An antibody Fv against the protein component of bacterial ribonuclease P

The surface that this antibody Fv covered on the protein component of bacterial ribonuclease P consisted mostly of loops. It took in the N-terminal segment, a loop leading into a strand, the end of a helix with the loop beyond it, and part of the C-terminal tail.

Target sequence: MFPMVHRLRHEKDVARVLKSKKGAFDSACGIKMTPNGLAISRFSVVVGKKVSKSAVVRNRIRRQYREIIRLRIPLLSTGYDVLFLTAKPALTLDYAQKEAGLLRTLRKAGLLTASHSANPALPKNPVV

Starting Fv: VH: QITLKESGPTLVKPTQTLTLTCTFSGFSLSTPGVGVSWIRQPPGKALEWLASIYWNNFKRNNPSLKSRLTVTKDTSKNQVVLTMTNMDPVDTATYYCAKGYQTMERFWPADVWGQGTLVTVSS VL: DIQMTQSPSSLSTSVGDRVTITCRASQGVSNLLAWYQQKPGKAPKLLIYAASNLQSGVASRFSGSGSGTDFTFTISSLQPEDVATYFCQQLYSYPLTFGQGTKLEIK

This is the structural model for those sequences.
């Protein structure tokens, strides 16, 4: 789960991001984003019923993408509200494939700089 | 040990452009989450945030000074540069650079400060 | 812009007294608030981050609390070396605004 301050939660904020033309396309998990005027970025992962009718499957996919993003929050650009929009192809990807694809899409969107590796080093758990 | 030091002119004439350099050691601006901010303090008055620049080249300027401010970095030299155009006597202040970062536990750009440099704007 | 209003503007108390300073934001800033100490002629020093977390190397007599719009900074037992001006700063929304400061003196 994202830290509370990085959660994009309010319906009006989500709607504003959905209207944005800024982002990056990906067949499994695309990105929409817009500046938020804050010192932080906020994130939400959307897995709709069109991806799977099974709530268990949707929750698994949502958890996988959230974990990939959570480990990279310090590497991502600040000041954006960001939606990750999953589609049916996400069903066929394992975690490593989701990770590689999402990192590529984050770089394409300009949220992760090109100077970072395909799998940037991060502390898995913050110390103290 | 983390240190930051501001350098540049201490006296500037009205309308001139001020250029200040922040030289730092003990950290790299290529480190994820790290940022450097410029903050000023007129004598006896409140602190005012001016600008921030981050490891991923994200930048923000104070909107009240937006057209006057430029912030850049040279990561290889451990330097951040502030340029402020059209100086006026009201801009007389001590100018600080400060290090900060964003992680899940910390959300502020000012955990270590330079000593500051007084810039006087006078004819 | 989010305005940060501190109370009181100045305070004079005795060594050993409990000191309380408040900071009010004109809009909610979550817990993204910092407290700084500035001694005369020196740069500010970070004391408290995220409203309530003590910065490493800072004495345990300093503490902070609050979220949203109302924040409190406390010195549990004032020491002579605590003579300084104290500032809050919100880190939620640009511009990253400071309070006007509270000057603390010893009687």
């Amino acid at each position: 789960m994202f830290p509370m301050v990085h959660r994009l939660r309010h319906e009006k904020d989500v709607a504003r991001v959905l209207k944005s033309k800024k982002g990056a396309f990906d067949s499994a998990c695309g990105i929409k984003m817009t500046p938020n005027g804050l010192a932080i970025s906020r994130f939400s992962v959307v897995v709709g019923k069109k991806v799977s009718k099974s709530a268990v499957v949707r929750n698994r996919i949502r958890r996988q993408y959230r974990e990939i993003i959570r480990l990279r929050i310090p590497l991502l650009s600040t000041g954006y509200d960001v939606l990750f929009l999953t589609a049916k192809p996400a069903l066929t990807l394992d975690y490593a494939q989701k990770e590689a694809g999402l990192l590529r899409t984050l770089r394409k969107a300009g949220l992760l700089t090109a100077s970072h590796s395909a799998n940037p080093a991060l502390p898995k758990n913050p110390v103290v | 040990q983390i240190t930051l030091k501001e350098s540049g002119p201490t006296l500037v004439k009205p309308t001139q452009t001020l250029t200040l350099t922040c030289t730092f050691s003990g950290f790299s601006l290529s480190t994820p989450g790290v940022g450097v901010s410029w903050i000023r303090q007129p004598p006896g008055k409140a602190l005012e945030w001016l600008a921030s620049i981050y490891w991923n080249n994200f930048k923000r300027n104070n909107p009240s000074l937006k057209s006057r401010l430029t912030v850049t970095k040279d990561t290889s030299k451990n330097q951040v540069v502030l340029t402020m155009t059209n100086m006026d006597p009201v801009d007389t202040a001590t100018y600080y650079c400060a290090k900060g970062y964003q992680t899940m536990e910390r959300f502020w750009p000012a955990d270590v400060w330079g000593q500051g440099t007084l810039v006087t704007v006078s004819s | 812009d989010i305005q940060m209003t501190q109370s009181p503007s100045s305070l004079s108390t005795s060594v050993g007294d409990r000191v309380t300073i408040t900071c009010r934001a004109s809009q909610g800033v979550s817990n993204l608030l910092a407290w700084y100490q500035q001694k005369p002629g020196k740069a500010p020093k970070l004391l408290i981050y995220a409203a309530s977390n003590l910065q490493s190397g800072v004495a345990s007599r300093f503490s902070g609390s609050g979220s949203g719009t109302d924040f409190t900074f406390t010195i549990s037992s004032l020491q002579p070396e605590d003579v300084a001006t104290y500032f809050c700063q919100q880190l939620y929304s640009y511009p990253l605004t400071f309070g006007q400061g509270t000057k603390l003196e010893i009687k």

All structures and outcomes given here are predictions from a structural model, plausible but untested by experiment. Binder residues are marked HC (heavy chain) or LC (light chain), and unmarked residues belong to the target. Numbering runs sequentially along each chain. Each step was compared with the parent sequence, meaning the best design up to that point.

1. The first step combined HC Trp55Ile with LC Tyr92Ile. The tryptophan lay against Leu75 and His116, while the tyrosine touched Leu38 and shared a main-chain hydrogen bond with Ala39. The variant ranked lower and was dropped. It could not be placed reliably on the target, so its contacts were unknown. Isoleucine may have been a poor substitute for a broad ring at either site.

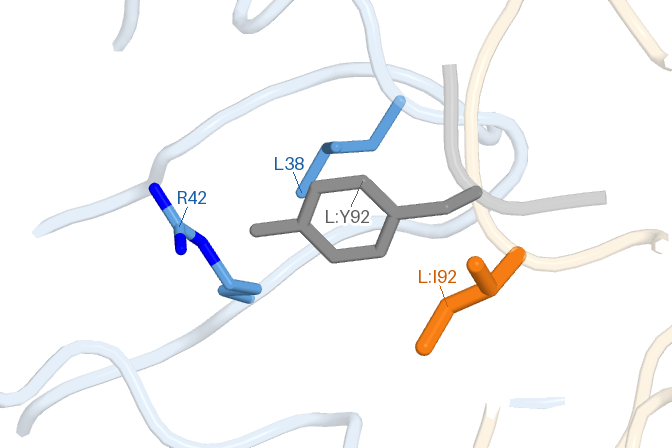
LC Tyr92Ile near Leu38 and Arg42, with the old side chain gray, the new one orange and target residues blue, as in all close-ups. Dashes in these pictures mark polar contacts in a single prediction; some don't hold up in repeat predictions, and the text doesn't count them.

2. HC Phe58Gln replaced a CDR-H2 ring that rested on Thr78. The calculation strongly favored this mutation, and it entered the parent sequence. The binder shifted, and the glutamine met Ser77 and Thr78, hydrogen bonding to both the side chain and backbone of the threonine. An amide probably suited this hydroxyl-bearing loop because it could satisfy polar groups that a phenyl ring only covered.

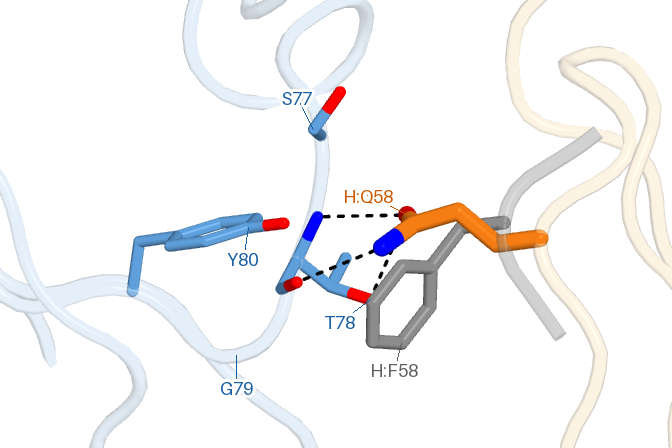
HC Phe58Gln beside Ser77, Thr78, Gly79 and Tyr80.

3. HC Gly26Trp was paired with LC Tyr92Leu. The glycine grazed Val128, and the tyrosine touched Val5 and Leu38 while bonding to Ala39. The ranking was essentially unchanged, and neither mutation was kept. The tryptophan found no lasting partner. The leucine contacted Leu38 and Ile40 and preserved the main-chain bond, which suggested that a ring was not essential there.

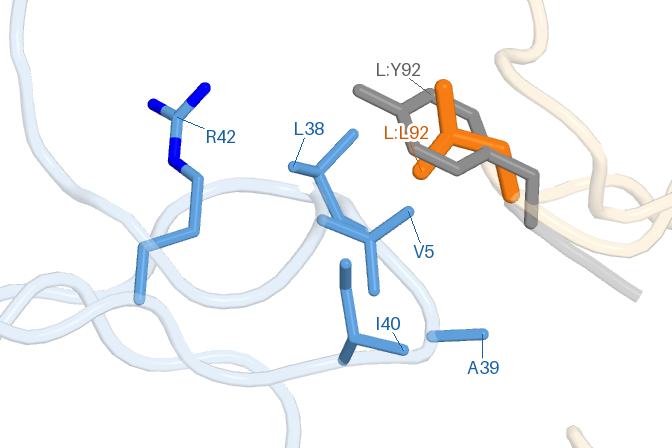
LC Tyr92Leu among Val5, Leu38, Ala39 and Ile40.

4. HC Gly33Arg and LC Ser30Tyr enlarged small residues in CDR-H1 and CDR-L1 that scarcely reached Pro74 and Val5, respectively. The result was a better predicted binder, and both mutations were carried forward. The arginine lay along Pro74 and Leu122, and the tyrosine covered Met4 and Val5. Either may have helped by burying nonpolar surface, but this step could not apportion the gain.

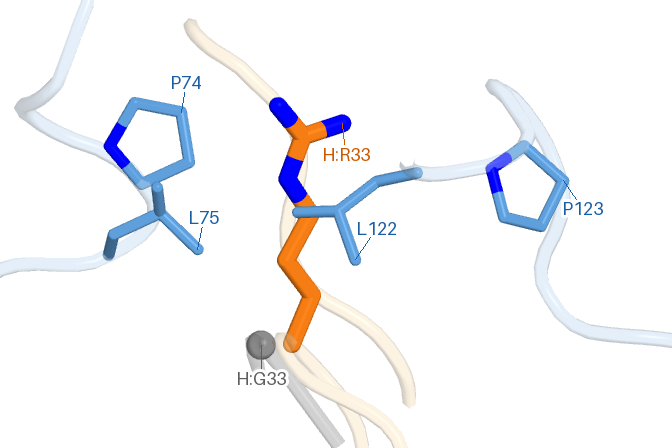
HC Gly33Arg with Pro74, Leu75, Leu122 and Pro123.

5. HC Arg106Trp and HC Phe107Val altered neighbors in CDR-H3. The arginine had no persistent contact, and the phenylalanine only brushed Val5, His6 and Ile40. A large predicted loss followed, and the parent sequence stood. The variant had no dependable binding position, and the sparse original contacts did not explain the loss. A change in the shape of the loop was one possibility.

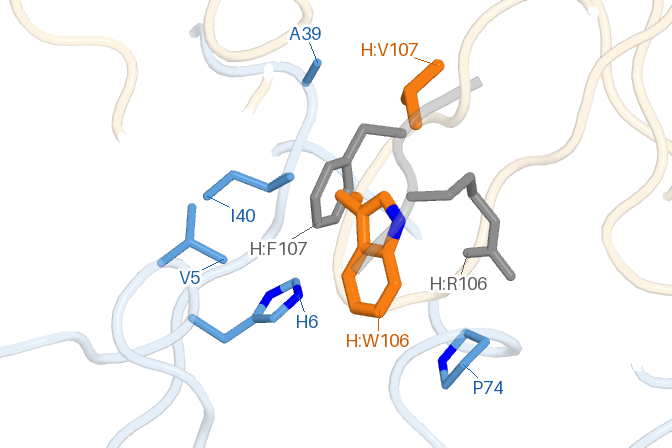
HC Arg106Trp and HC Phe107Val, laid onto the parent's pose, near Val5, His6, Ile40 and Pro74.

6. HC Arg33Phe put a ring in place of the arginine that spanned Pro74 and Leu122. The mutation was expected to hurt and was not retained. In a shifted pose, the phenylalanine met Leu75 and Pro123. CDR-H3 gained contacts, but HC Trp55 left Leu75 and His116, and HC Gln58 left Ser77. The rigid ring apparently fitted only at the expense of CDR-H2.

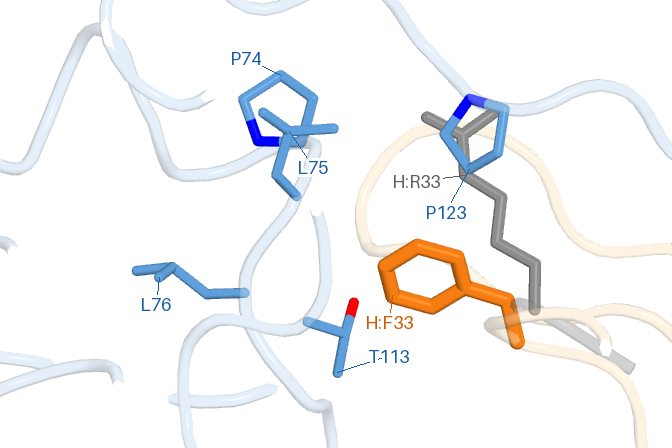
HC Arg33Phe near Pro74, Leu75 and Pro123, with the parent laid onto the variant's pose.

7. LC Leu96Phe enlarged a CDR-L3 residue that lay at the edge of contact with Ala39. This variant was a poorer predicted binder and was set aside. The ring did settle against Ala39, so the contacts offered no explanation. Its bulk may have disturbed nearby binder residues.

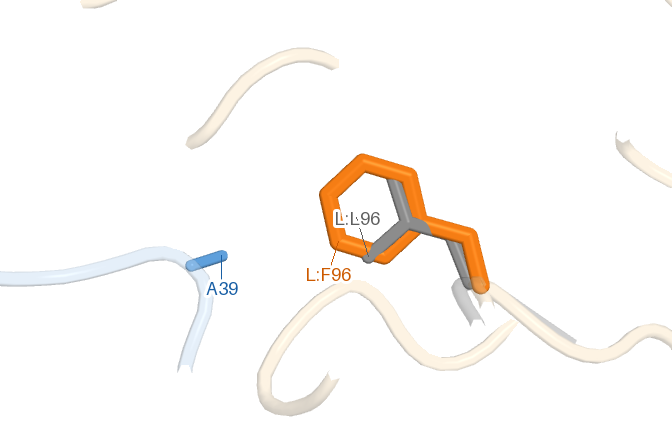
LC Leu96Phe beside Ala39.

8. LC Leu32Ser came with LC Tyr92Phe. The leucine touched Val5, and the tyrosine lay against Val5, Leu38 and Ile40 while bonding to Ala39. The pair ranked far lower and was rejected. The phenylalanine kept the tyrosine's contacts, but the serine lost hold of the target. HC Met104 also left Pro3 and Ile73 as HC Arg106 moved against His6, Ile73 and Pro74. Removing the leucine may have rearranged CDR-H3, although a role for the tyrosine hydroxyl could not be excluded.

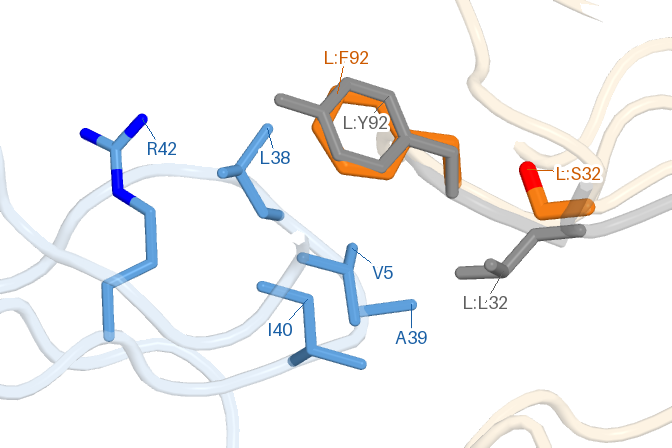
LC Tyr92Phe and LC Leu32Ser with Val5, Leu38, Ala39 and Ile40.

9. HC Met104Leu changed a CDR-H3 residue nestled against Pro3, Ile73 and Pro74. The calculation showed no clear preference, so methionine stayed. Leucine held Ile73 and Pro74 without reaching Pro3, implying that nonpolar cover of the helix end sufficed at this position.

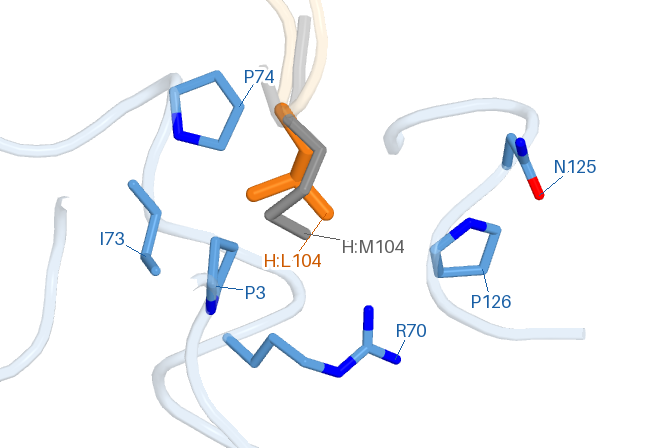
HC Met104Leu near Pro3, Arg70, Ile73 and Pro74.

10. HC Tyr101Val was combined with LC Leu96Thr. The tyrosine lay on Asn125 and Pro126 in the tail, and the leucine grazed Ala39. The pair was disfavored, leaving the parent sequence unchanged. Valine reached only Pro126, and threonine made no stable contact. Reduced coverage of the tail was a plausible cause, though LC position 96 may also have fitted leucine better than either replacement tried.

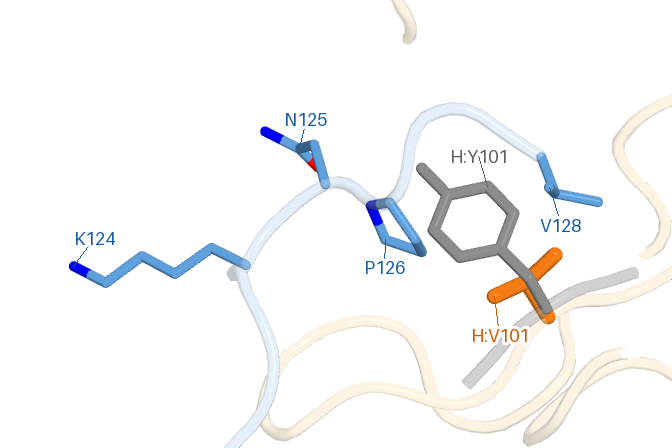
HC Tyr101Val with Lys124, Asn125, Pro126 and Val128.

11. HC Gln58Tyr and HC Thr103Ser were made together. The glutamine touched Ser77 and hydrogen bonded to Thr78, while the threonine skimmed Pro74 and Lys124. The predicted loss was large, and both mutations were discarded. Tyrosine rested on Thr78 and bonded to its backbone but not to its hydroxyl. HC Arg60 lost its own bond to that backbone, and the serine had no regular partner. Together with step 2, this suggested that the loop preferred an amide to a ring, though the serine may have contributed.

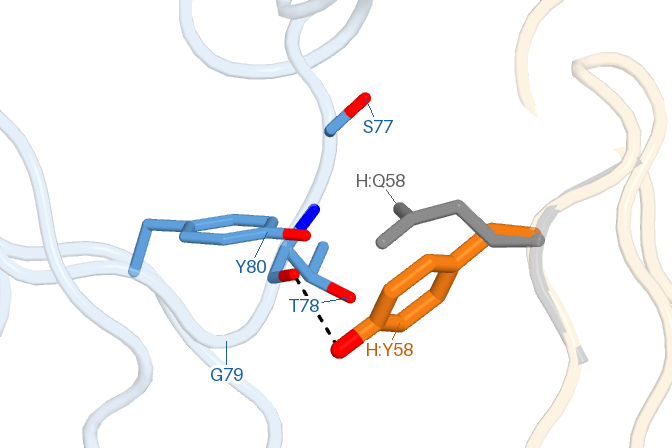
HC Gln58Tyr beside Ser77, Thr78, Gly79 and Tyr80.

12. HC Gln102Arg and HC Phe107Asn replaced a glutamine resting on Pro74 and a ring in loose contact with Val5, His6 and Ile40. The variant ranked higher and became the parent sequence. The arginine kept Pro74 and hydrogen bonded to the backbone of Ile73 and Leu76, while the asparagine bonded to that of Ala39. HC Tyr101 gained a bond to the Pro123 backbone and HC Trp108 reached Thr78, although LC Leu32 left Val5. Carbonyls at the end of a helix often lack partners, so arginine probably suited this site, but neither mutation was tested alone.

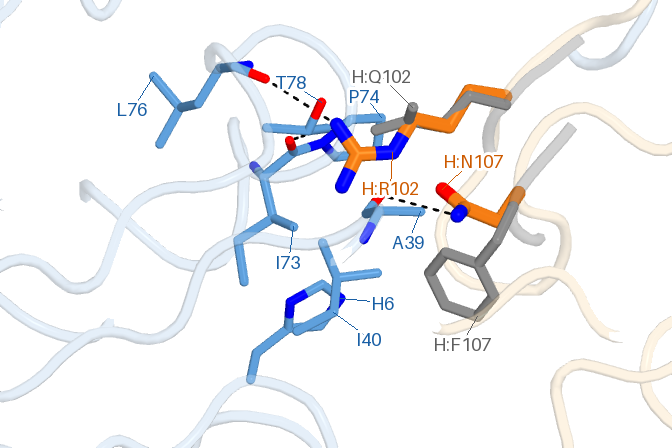
HC Gln102Arg and HC Phe107Asn with Ala39, Ile73, Pro74 and Leu76.

13. HC Arg33Gly and HC Arg102Gln returned both positions to their starting residues. HC Arg33 had been covering Pro74, Leu75 and Leu122 and bonding to the backbone of Leu122 and Pro123, while HC Arg102 engaged Ile73, Pro74 and Leu76. The variant was a much poorer predicted binder, so the arginines remained. Glycine made no lasting contact, and glutamine bonded only to the Pro74 backbone. HC Tyr101 and HC Asn107 also lost their hydrogen bonds to the target, which suggested that one or both arginines helped to position other contacts.

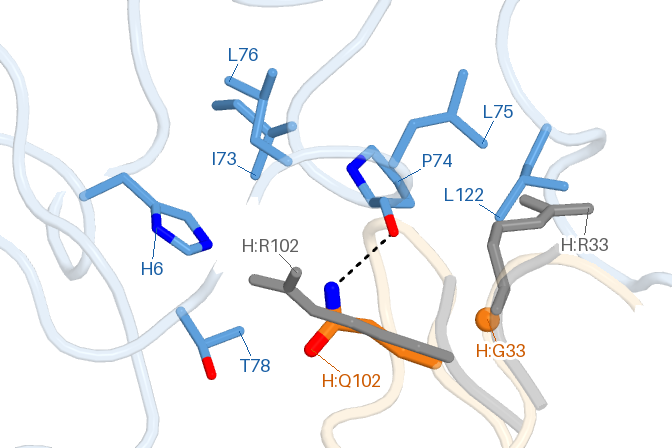
HC Arg102Gln and HC Arg33Gly with Ile73, Pro74, Leu75, Leu76 and Leu122.

14. LC Tyr92Trp and LC Ser93Ile added bulk to CDR-L3. The tyrosine contacted Val5, Leu38 and Ile40 and bonded to Ala39, while the serine lightly touched Gly37, Leu38 and Ala39. The calculation strongly disfavored the pair, which was not adopted. No trustworthy pose emerged, but larger side chains may have obstructed the close backbone pairing between CDR-L3 and this target loop.

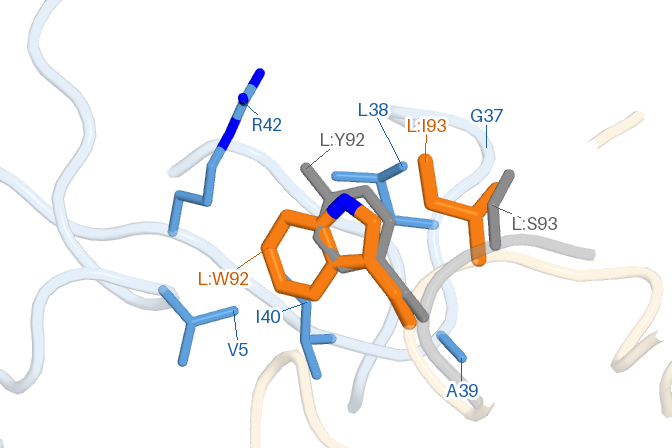
LC Tyr92Trp and LC Ser93Ile, laid onto the parent's pose, near Val5, Gly37, Leu38, Ala39 and Ile40.

The best design overall came from step 12 and carried HC Gly33Arg, HC Phe58Gln, HC Gln102Arg, HC Phe107Asn and LC Ser30Tyr. It ranked far above the start, and its interface was predicted with confidence.

Final Fv: VH: QITLKESGPTLVKPTQTLTLTCTFSGFSLSTPRVGVSWIRQPPGKALEWLASIYWNNQKRNNPSLKSRLTVTKDTSKNQVVLTMTNMDPVDTATYYCAKGYRTMERNWPADVWGQGTLVTVSS VL: DIQMTQSPSSLSTSVGDRVTITCRASQGVYNLLAWYQQKPGKAPKLLIYAASNLQSGVASRFSGSGSGTDFTFTISSLQPEDVATYFCQQLYSYPLTFGQGTKLEIK

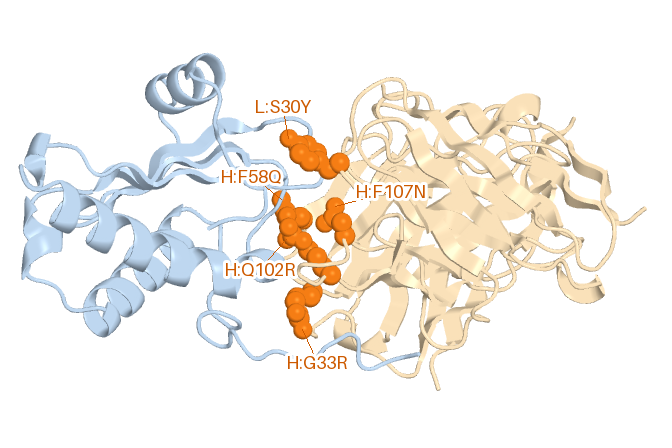
The final complex, with the target pale blue, the binder pale orange and side chains that differ from the start as orange spheres.

The predictions favored a binder that offered hydrogen bonds to this target's exposed backbone. The clearest preferences, each isolated by a single mutation, were for glutamine at HC 58, facing Ser77 and Thr78, and arginine at HC 33, bridging the helix end and the tail. Arginine at HC 102 and asparagine at HC 107 were favored as a pair, bonding to the helix end and Ala39.

Around these polar groups, the favored design placed broad or nonpolar side chains: HC Trp55 on Leu75 and His116, HC Tyr101 along the tail, HC Met104 (or leucine) on Ile73 and Pro74, and LC Tyr30 on Met4 and Val5. LC Tyr92 and LC Tyr94 paired their backbones with Ala39 and Gly37. The calculation argued against aromatic rings at HC 33, HC 58 and LC 96. On the less certain evidence of paired mutations, it also disfavored shrinking HC Trp55, HC Tyr101 or LC Leu32, enlarging LC 92 and 93 together, and placing tryptophan and valine at HC 106 and 107.